Scientist: The binder covers a patch of helices and adjoining loops on an HNH domain-containing protein from Bacillota.

The target sequence is: MARHAILQAFYTSEVWRLFRLTLIGERGNGCQRCGRIIAKSVDIIGHHKIELTPENVNDHSISLNPDLVELICYDCHNQEHKRFGYQNRKEVFLVYGPPLSGLLELVRQQMSRGDLIVNMDMLYSALSGLPDYDKPDALFSNVIGVQNFLIDNIKTRLGKWGTAWIVGGFPEKFKRDRLAEETGAELIYCPVSREDCLARLESNEALQYRKDEWRGYIEKWFEQYRE

The starting minibinder, 82 residues long, is: SRKMRGLQSWARFLAPAKTKSERQTALYSILADIEQAKMEMSPGEAETFRVFTEVERAAKAVFAGEIEFADIQNKVQDFINQ

Here is the predicted structure of the unmutated complex.
Amino acid sequence: MARHAILQAFYTSEVWRLFRLTLIGERGNGCQRCGRIIAKSVDIIGHHKIELTPENVNDHSISLNPDLVELICYDCHNQEHKRFGYQNRKEVFLVYGPPLSGLLELVRQQMSRGDLIVNMDMLYSALSGLPDYDKPDALFSNVIGVQNFLIDNIKTRLGKWGTAWIVGGFPEKFKRDRLAEETGAELIYCPVSREDCLARLESNEALQYRKDEWRGYIEKWFEQYRE
Amino acid sequence: SRKMRGLQSWARFLAPAKTKSERQTALYSILADIEQAKMEMSPGEAETFRVFTEVERAAKAVFAGEIEFADIQNKVQDFINQ
Repeated sequence: MARHAILQAFYTSEVWRLFRLTLIGERGNGCQRCGRIIAKSVDIIGHHKIELTPENVNDHSISLNPDLVELICYDCHNQEHKRFGYQNRKEVFLVYGPPLSGLLELVRQQMSRGDLIVNMDMLYSALSGLPDYDKPDALFSNVIGVQNFLIDNIKTRLGKWGTAWIVGGFPEKFKRDRLAEETGAELIYCPVSREDCLARLESNEALQYRKDEWRGYIEKWFEQYRE
Repeated sequence: SRKMRGLQSWARFLAPAKTKSERQTALYSILADIEQAKMEMSPGEAETFRVFTEVERAAKAVFAGEIEFADIQNKVQDFINQ
């Protein structure tokens, strides 16, 4: 695996997810840098005070040490990245996994200001004005049309975006491999088990009124998934 | 064996941990080790899988406030002494 893949394995791990959520529960949802209240837990970034590298990520006294992690908002995280200066390489990533696997959390951990995210849930929210878990059937063709337009932009490297993040379920191997080939994307899998996805659904207060529907989405993903 | 190497390593992580942060780091390190080990285990390692799952549950129970840190120290040592 490439060195980048070693860090991806850490950020997709269940222990990192537990670590971050435990810190949020203990410290609350205020940004530790600027004090702003962060409404959604997915927007709370666990920022390591010592930069993680492939060489130090397995030193858990650094990577899994609560004293070396602060909880910050996206804006403060982006200011930190500006200090180091990301090289604009026009990279493309395809981040995939089952419903509730934490795909957007992973992307927000690693993205910079000026990166492009292509994700159906975010597009639904942008076009409907509704929370990202409330996706009106009536808007499907409009949302998919915008997603396809953005995918075409990525294929031709149209725009001044730094990194493009294609984020979704993509359970069918042929379809995600073809998309990755057409866009030049590197694949990133979030390996959350069926049982863990269902447990996350049960604990998600916002989804309880649609729990049976979301259970169906999780089961369908695992039924279709091919490695 | 994988079982004894894991258990002995975790006893060493747990013993020096005094502060809340040190104890939490030790517990996270154990959970990380277990997660990695489960990806590497063969079907013939059912007893090791069971023991590691019990240690995993205990570590999570400490975070949940359901048991004390000393309880997982004792559980790991009990498995070593079997």

Colleague: All the structures and outcomes here are computed predictions, untested by experiment.

Scientist: In the binder's second helix, Glu35 rests against target Ser13 and Glu14 and hydrogen-bonds to the backbone of Glu14 and Val15. Would E35Y bind more weakly than the start, or more strongly?

Colleague: Far more weakly, by prediction. No reliable pose emerges, perhaps because tyrosine cannot reproduce those backbone bonds. The start remains our template, the best design so far.

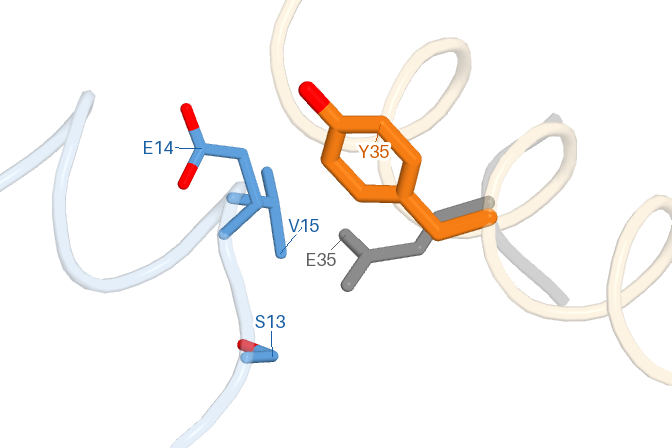
E35Y beside target Ser13, Glu14 and Val15, with the old side chain gray, the new one orange and target residues blue. These views use one predicted model apiece and draw its polar contacts as dashes; the text goes by what most predictions agree on, which may be fewer bonds.

Scientist: Does E35L, replacing the same glutamate, lose or gain affinity?

Colleague: It loses much predicted affinity and has no dependable pose. Leucine's side chain cannot accept hydrogen bonds, which is probably the problem.

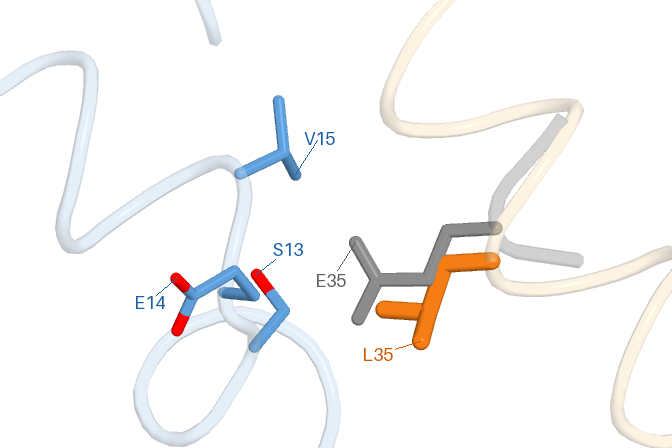
E35L with target Ser13, Glu14 and Val15.

Scientist: Binder Gln24 hydrogen-bonds to target Glu26 and leans on Pro66. Does Q24K sacrifice binding strength?

Colleague: Yes, predicted strength drops. Lysine keeps the Pro66 contact and forms a salt bridge with Glu26, but binder Tyr28 loses target Leu18. The new charge pair may not repay that lost packing.

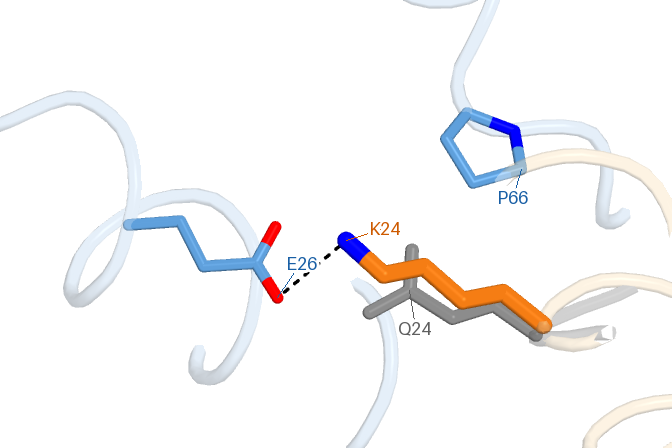
Q24K with target Glu26 and Pro66.

Scientist: Binder Ser21 hydrogen-bonds to target Asn65 and Asp67. Would S21R be weaker or stronger than the template?

Colleague: Much weaker in the prediction, with no convincing placement. Arginine could pair with aspartate in principle, but is probably too long for a spot so close to this loop.

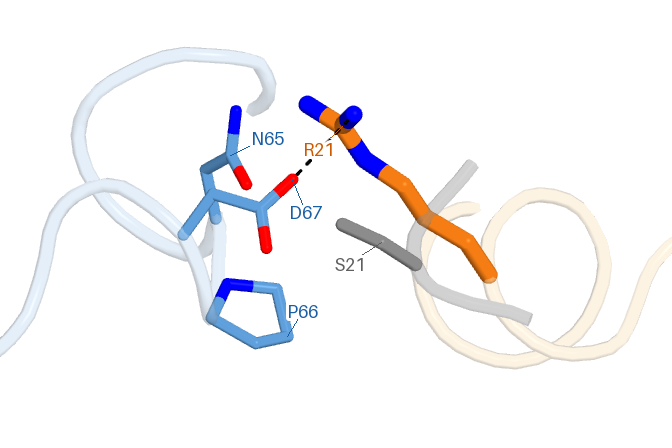
S21R with target Asn65, Pro66 and Asp67.

Scientist: E35D keeps the charge facing the backbone of target Glu14 and Val15. Is affinity lost or gained?

Colleague: A large loss is predicted, and the pose is uncertain. Aspartate is one carbon shorter, so reach seems to matter along with charge.

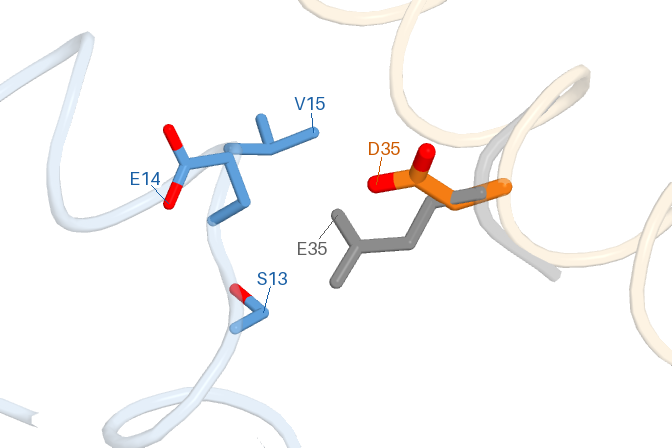
E35D with target Ser13, Glu14 and Val15.

Scientist: Binder Tyr28 nestles among target Val15, Leu18, Phe19 and Leu64. Does Y28R cost strength?

Colleague: Yes, a great deal of modelled strength, and no trustworthy pose remains. Burying a charge among those nonpolar side chains is likely expensive.

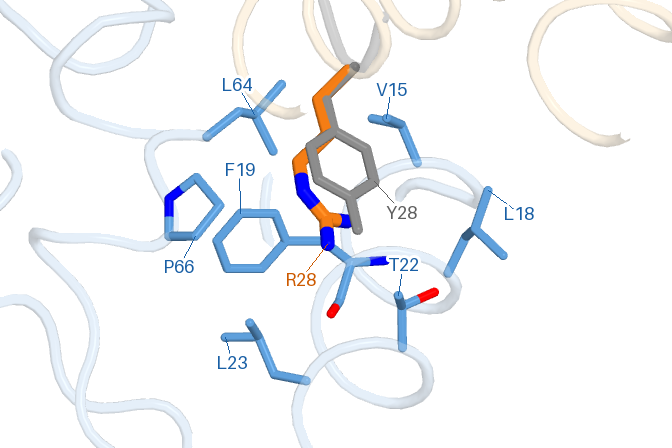
Y28R laid onto the template's pose, near target Val15, Leu18, Phe19 and Leu64.

Scientist: Lys60, in the binder's third helix, only grazes target Leu18. Would K60Q weaken or strengthen binding?

Colleague: It is predicted to weaken it sharply, leaving no reliable pose. So faint a contact doesn't explain that.

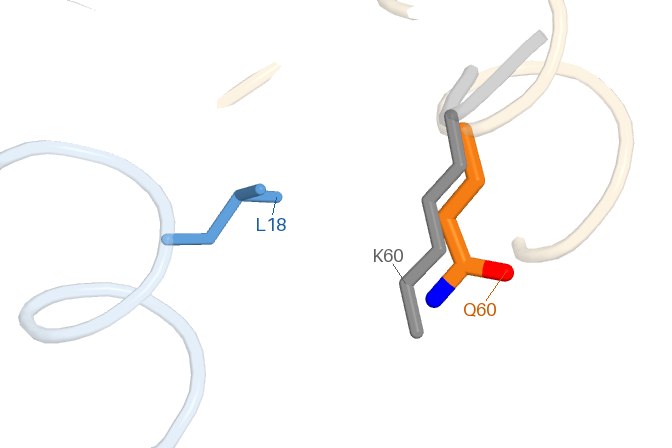
K60Q with target Leu18.

Scientist: Y28F removes the hydroxyl from the ring lying against target Val15, Leu18, Phe19 and Leu64. Does affinity fall or rise?

Colleague: Predicted affinity rises, and this variant becomes the template. Phe28 keeps those partners and adds target Thr22, which binder Phe63 now meets too. Without the hydroxyl, the ring probably settles better into this nonpolar patch.

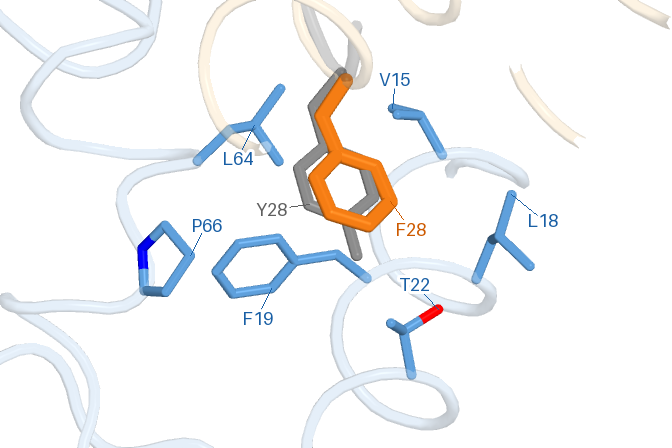
Y28F with target Val15, Leu18, Phe19, Thr22 and Leu64.

Scientist: Phe13, in the binder's first helix, has no consistent contact with the target. Does F13K sacrifice strength?

Colleague: No, computed strength improves, so the swap joins Y28F in the template. Lys13 merely brushes target His60, too little to explain the gain. Lysine may simply suit a water-facing position better.

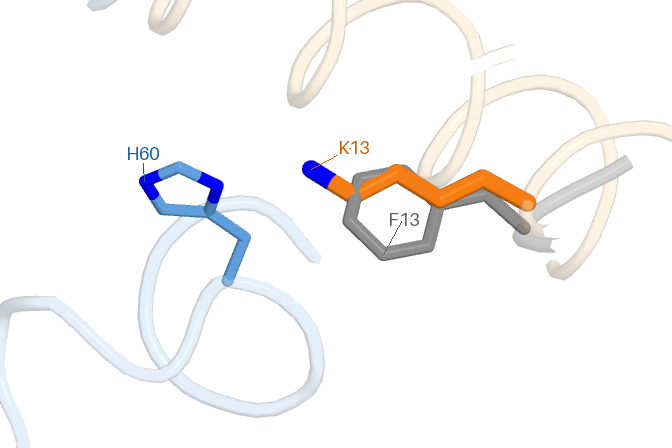
F13K with target His60.

Scientist: Binder Ser29 sits against target His60 and hydrogen-bonds to it. Would S29M bind less tightly or more?

Colleague: Far less tightly, the predictions say. Methionine still touches His60, as binder Ala32 now does, but the hydrogen bond is gone. Binder Thr25 also loses its bond to the target's Leu64 backbone and its contact with Asn65. The longer side chain may nudge the helix out of place.

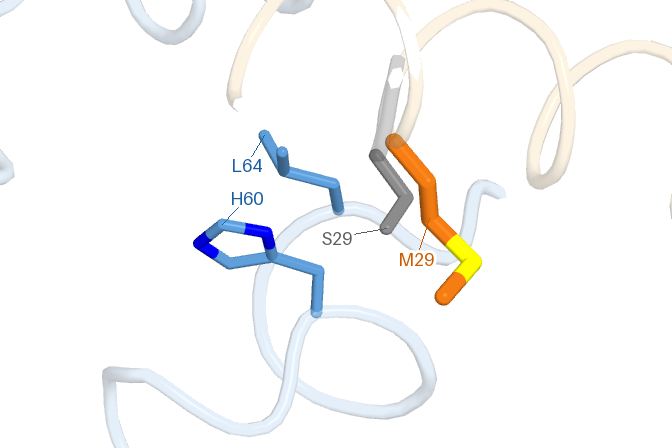
S29M with target His60 and Leu64.

Scientist: Binder Phe63, in the third helix, rests on target Thr22. Does F63L lose or gain affinity?

Colleague: It gains predicted affinity and enters the template. Leu63 gives up Thr22 and only skims target Leu18, so the contacts offer no clear reason. Possibly a smaller residue fits more easily at the interface's edge.

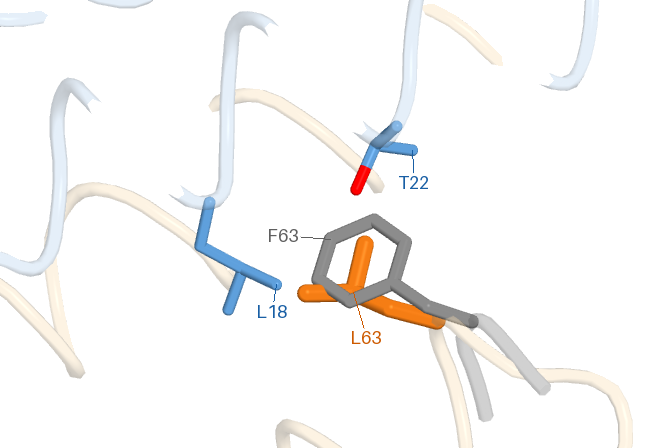
F63L with target Leu18 and Thr22.

Scientist: Binder Ala32 lies against target Val15. Does A32G give up strength?

Colleague: Yes, modelled binding weakens. Glycine makes only glancing contact with target Val15 and His60. Removing the methyl group probably leaves a gap and makes the helix more flexible.

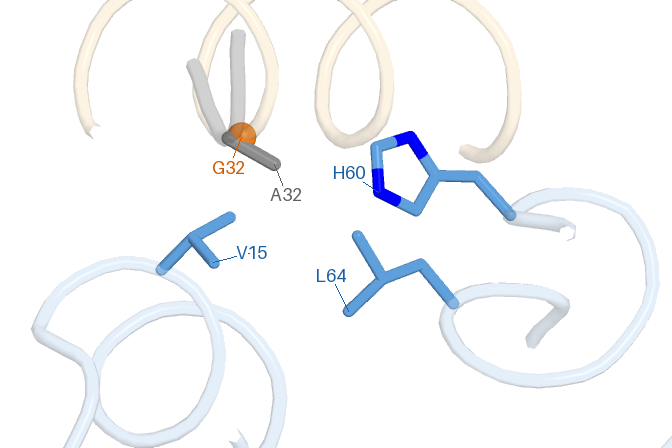
A32G with target Val15, His60 and Leu64.

Scientist: Binder Phe28 contacts target Val15, Leu18, Phe19, Thr22 and Leu64. Would F28Q be weaker or stronger?

Colleague: It is expected to be far weaker, and its pose is unresolved. Like arginine, glutamine presumably puts a polar group where the target offers mostly hydrocarbon.

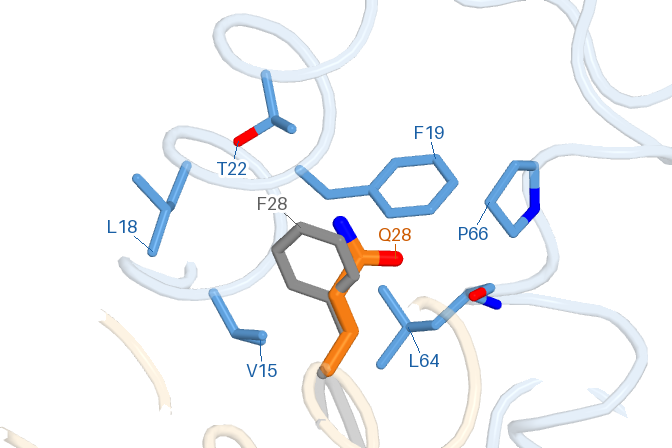
F28Q laid onto the template's pose, near target Val15, Leu18, Phe19, Thr22 and Leu64.

Scientist: Binder Glu35 still holds the backbone of target Glu14 and Val15. Does E35I lower or raise affinity?

Colleague: It lowers predicted affinity greatly. Isoleucine hardly reaches those residues. They begin a helix, where backbone NH groups typically lack partners, so all the swaps here suggest a need for a hydrogen-bond acceptor with glutamate's length.

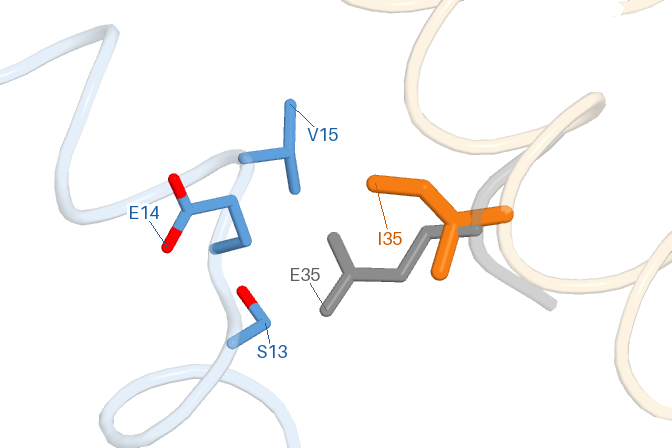
E35I with target Ser13, Glu14 and Val15.

Scientist: F28Y returns the hydroxyl to the ring that sits among target Val15, Leu18, Phe19, Thr22 and Leu64. Does it sacrifice strength in this template?

Colleague: Yes, predicted strength falls. Tyrosine loses Leu18 and Thr22. The salt bridge from binder Lys20 to target Glu26 also goes, as does the bond from binder Thr25 to the target's Leu64 backbone. The hydroxyl seems to alter how the helix sits, consistent with Y28F.

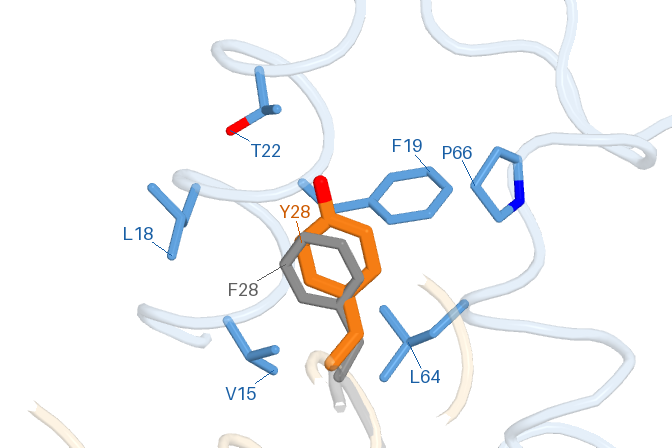
F28Y with target Val15, Leu18, Phe19, Thr22 and Leu64.

Scientist: Which variant ranks best overall?

Colleague: F13K+Y28F+F63L, which is predicted to bind far better than the start and has a confidently modelled interface.

Its sequence is: SRKMRGLQSWARKLAPAKTKSERQTALFSILADIEQAKMEMSPGEAETFRVFTEVERAAKAVLAGEIEFADIQNKVQDFINQ

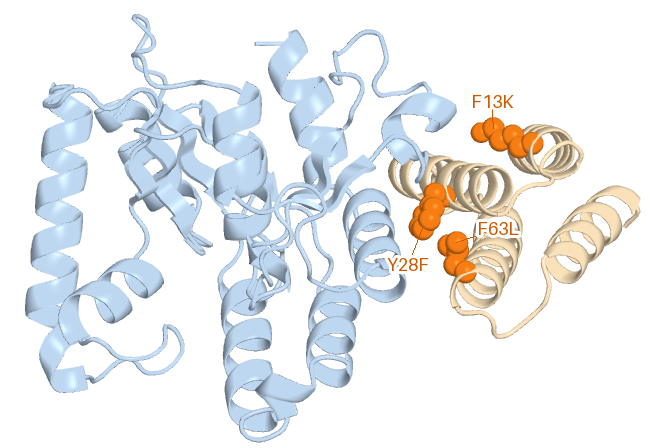
The whole final complex, with the target pale blue, the binder pale orange and the F13K+Y28F+F63L side chains as orange spheres.

Scientist: So what does this target want from a binder?

Colleague: The predictions favor an interface carried by the binder's second helix. At its center, Phe28 fills the patch formed by target Val15, Leu18, Phe19, Thr22 and Leu64, while binder Ala32 lays a methyl group against Val15.

Around that core, they favor polar side chains of the right length. Binder Glu35 reaches the target backbone at Glu14 and Val15, and binder Lys20 and Gln24 engage target Glu26. Short hydroxyl-bearing residues make the close approaches: binder Ser21 to target Asn65 and Asp67, binder Thr25 to the target's Leu64 backbone, and binder Ser29 to target His60. Elsewhere in the binder, Lys13, Lys60 and Leu63 are preferred, for less clear reasons.

On the binder, the predictions argue against long side chains at 21 or 29, lysine at 24, polar groups at 28, glycine at 32, and shorter or hydrophobic substitutes for Glu35.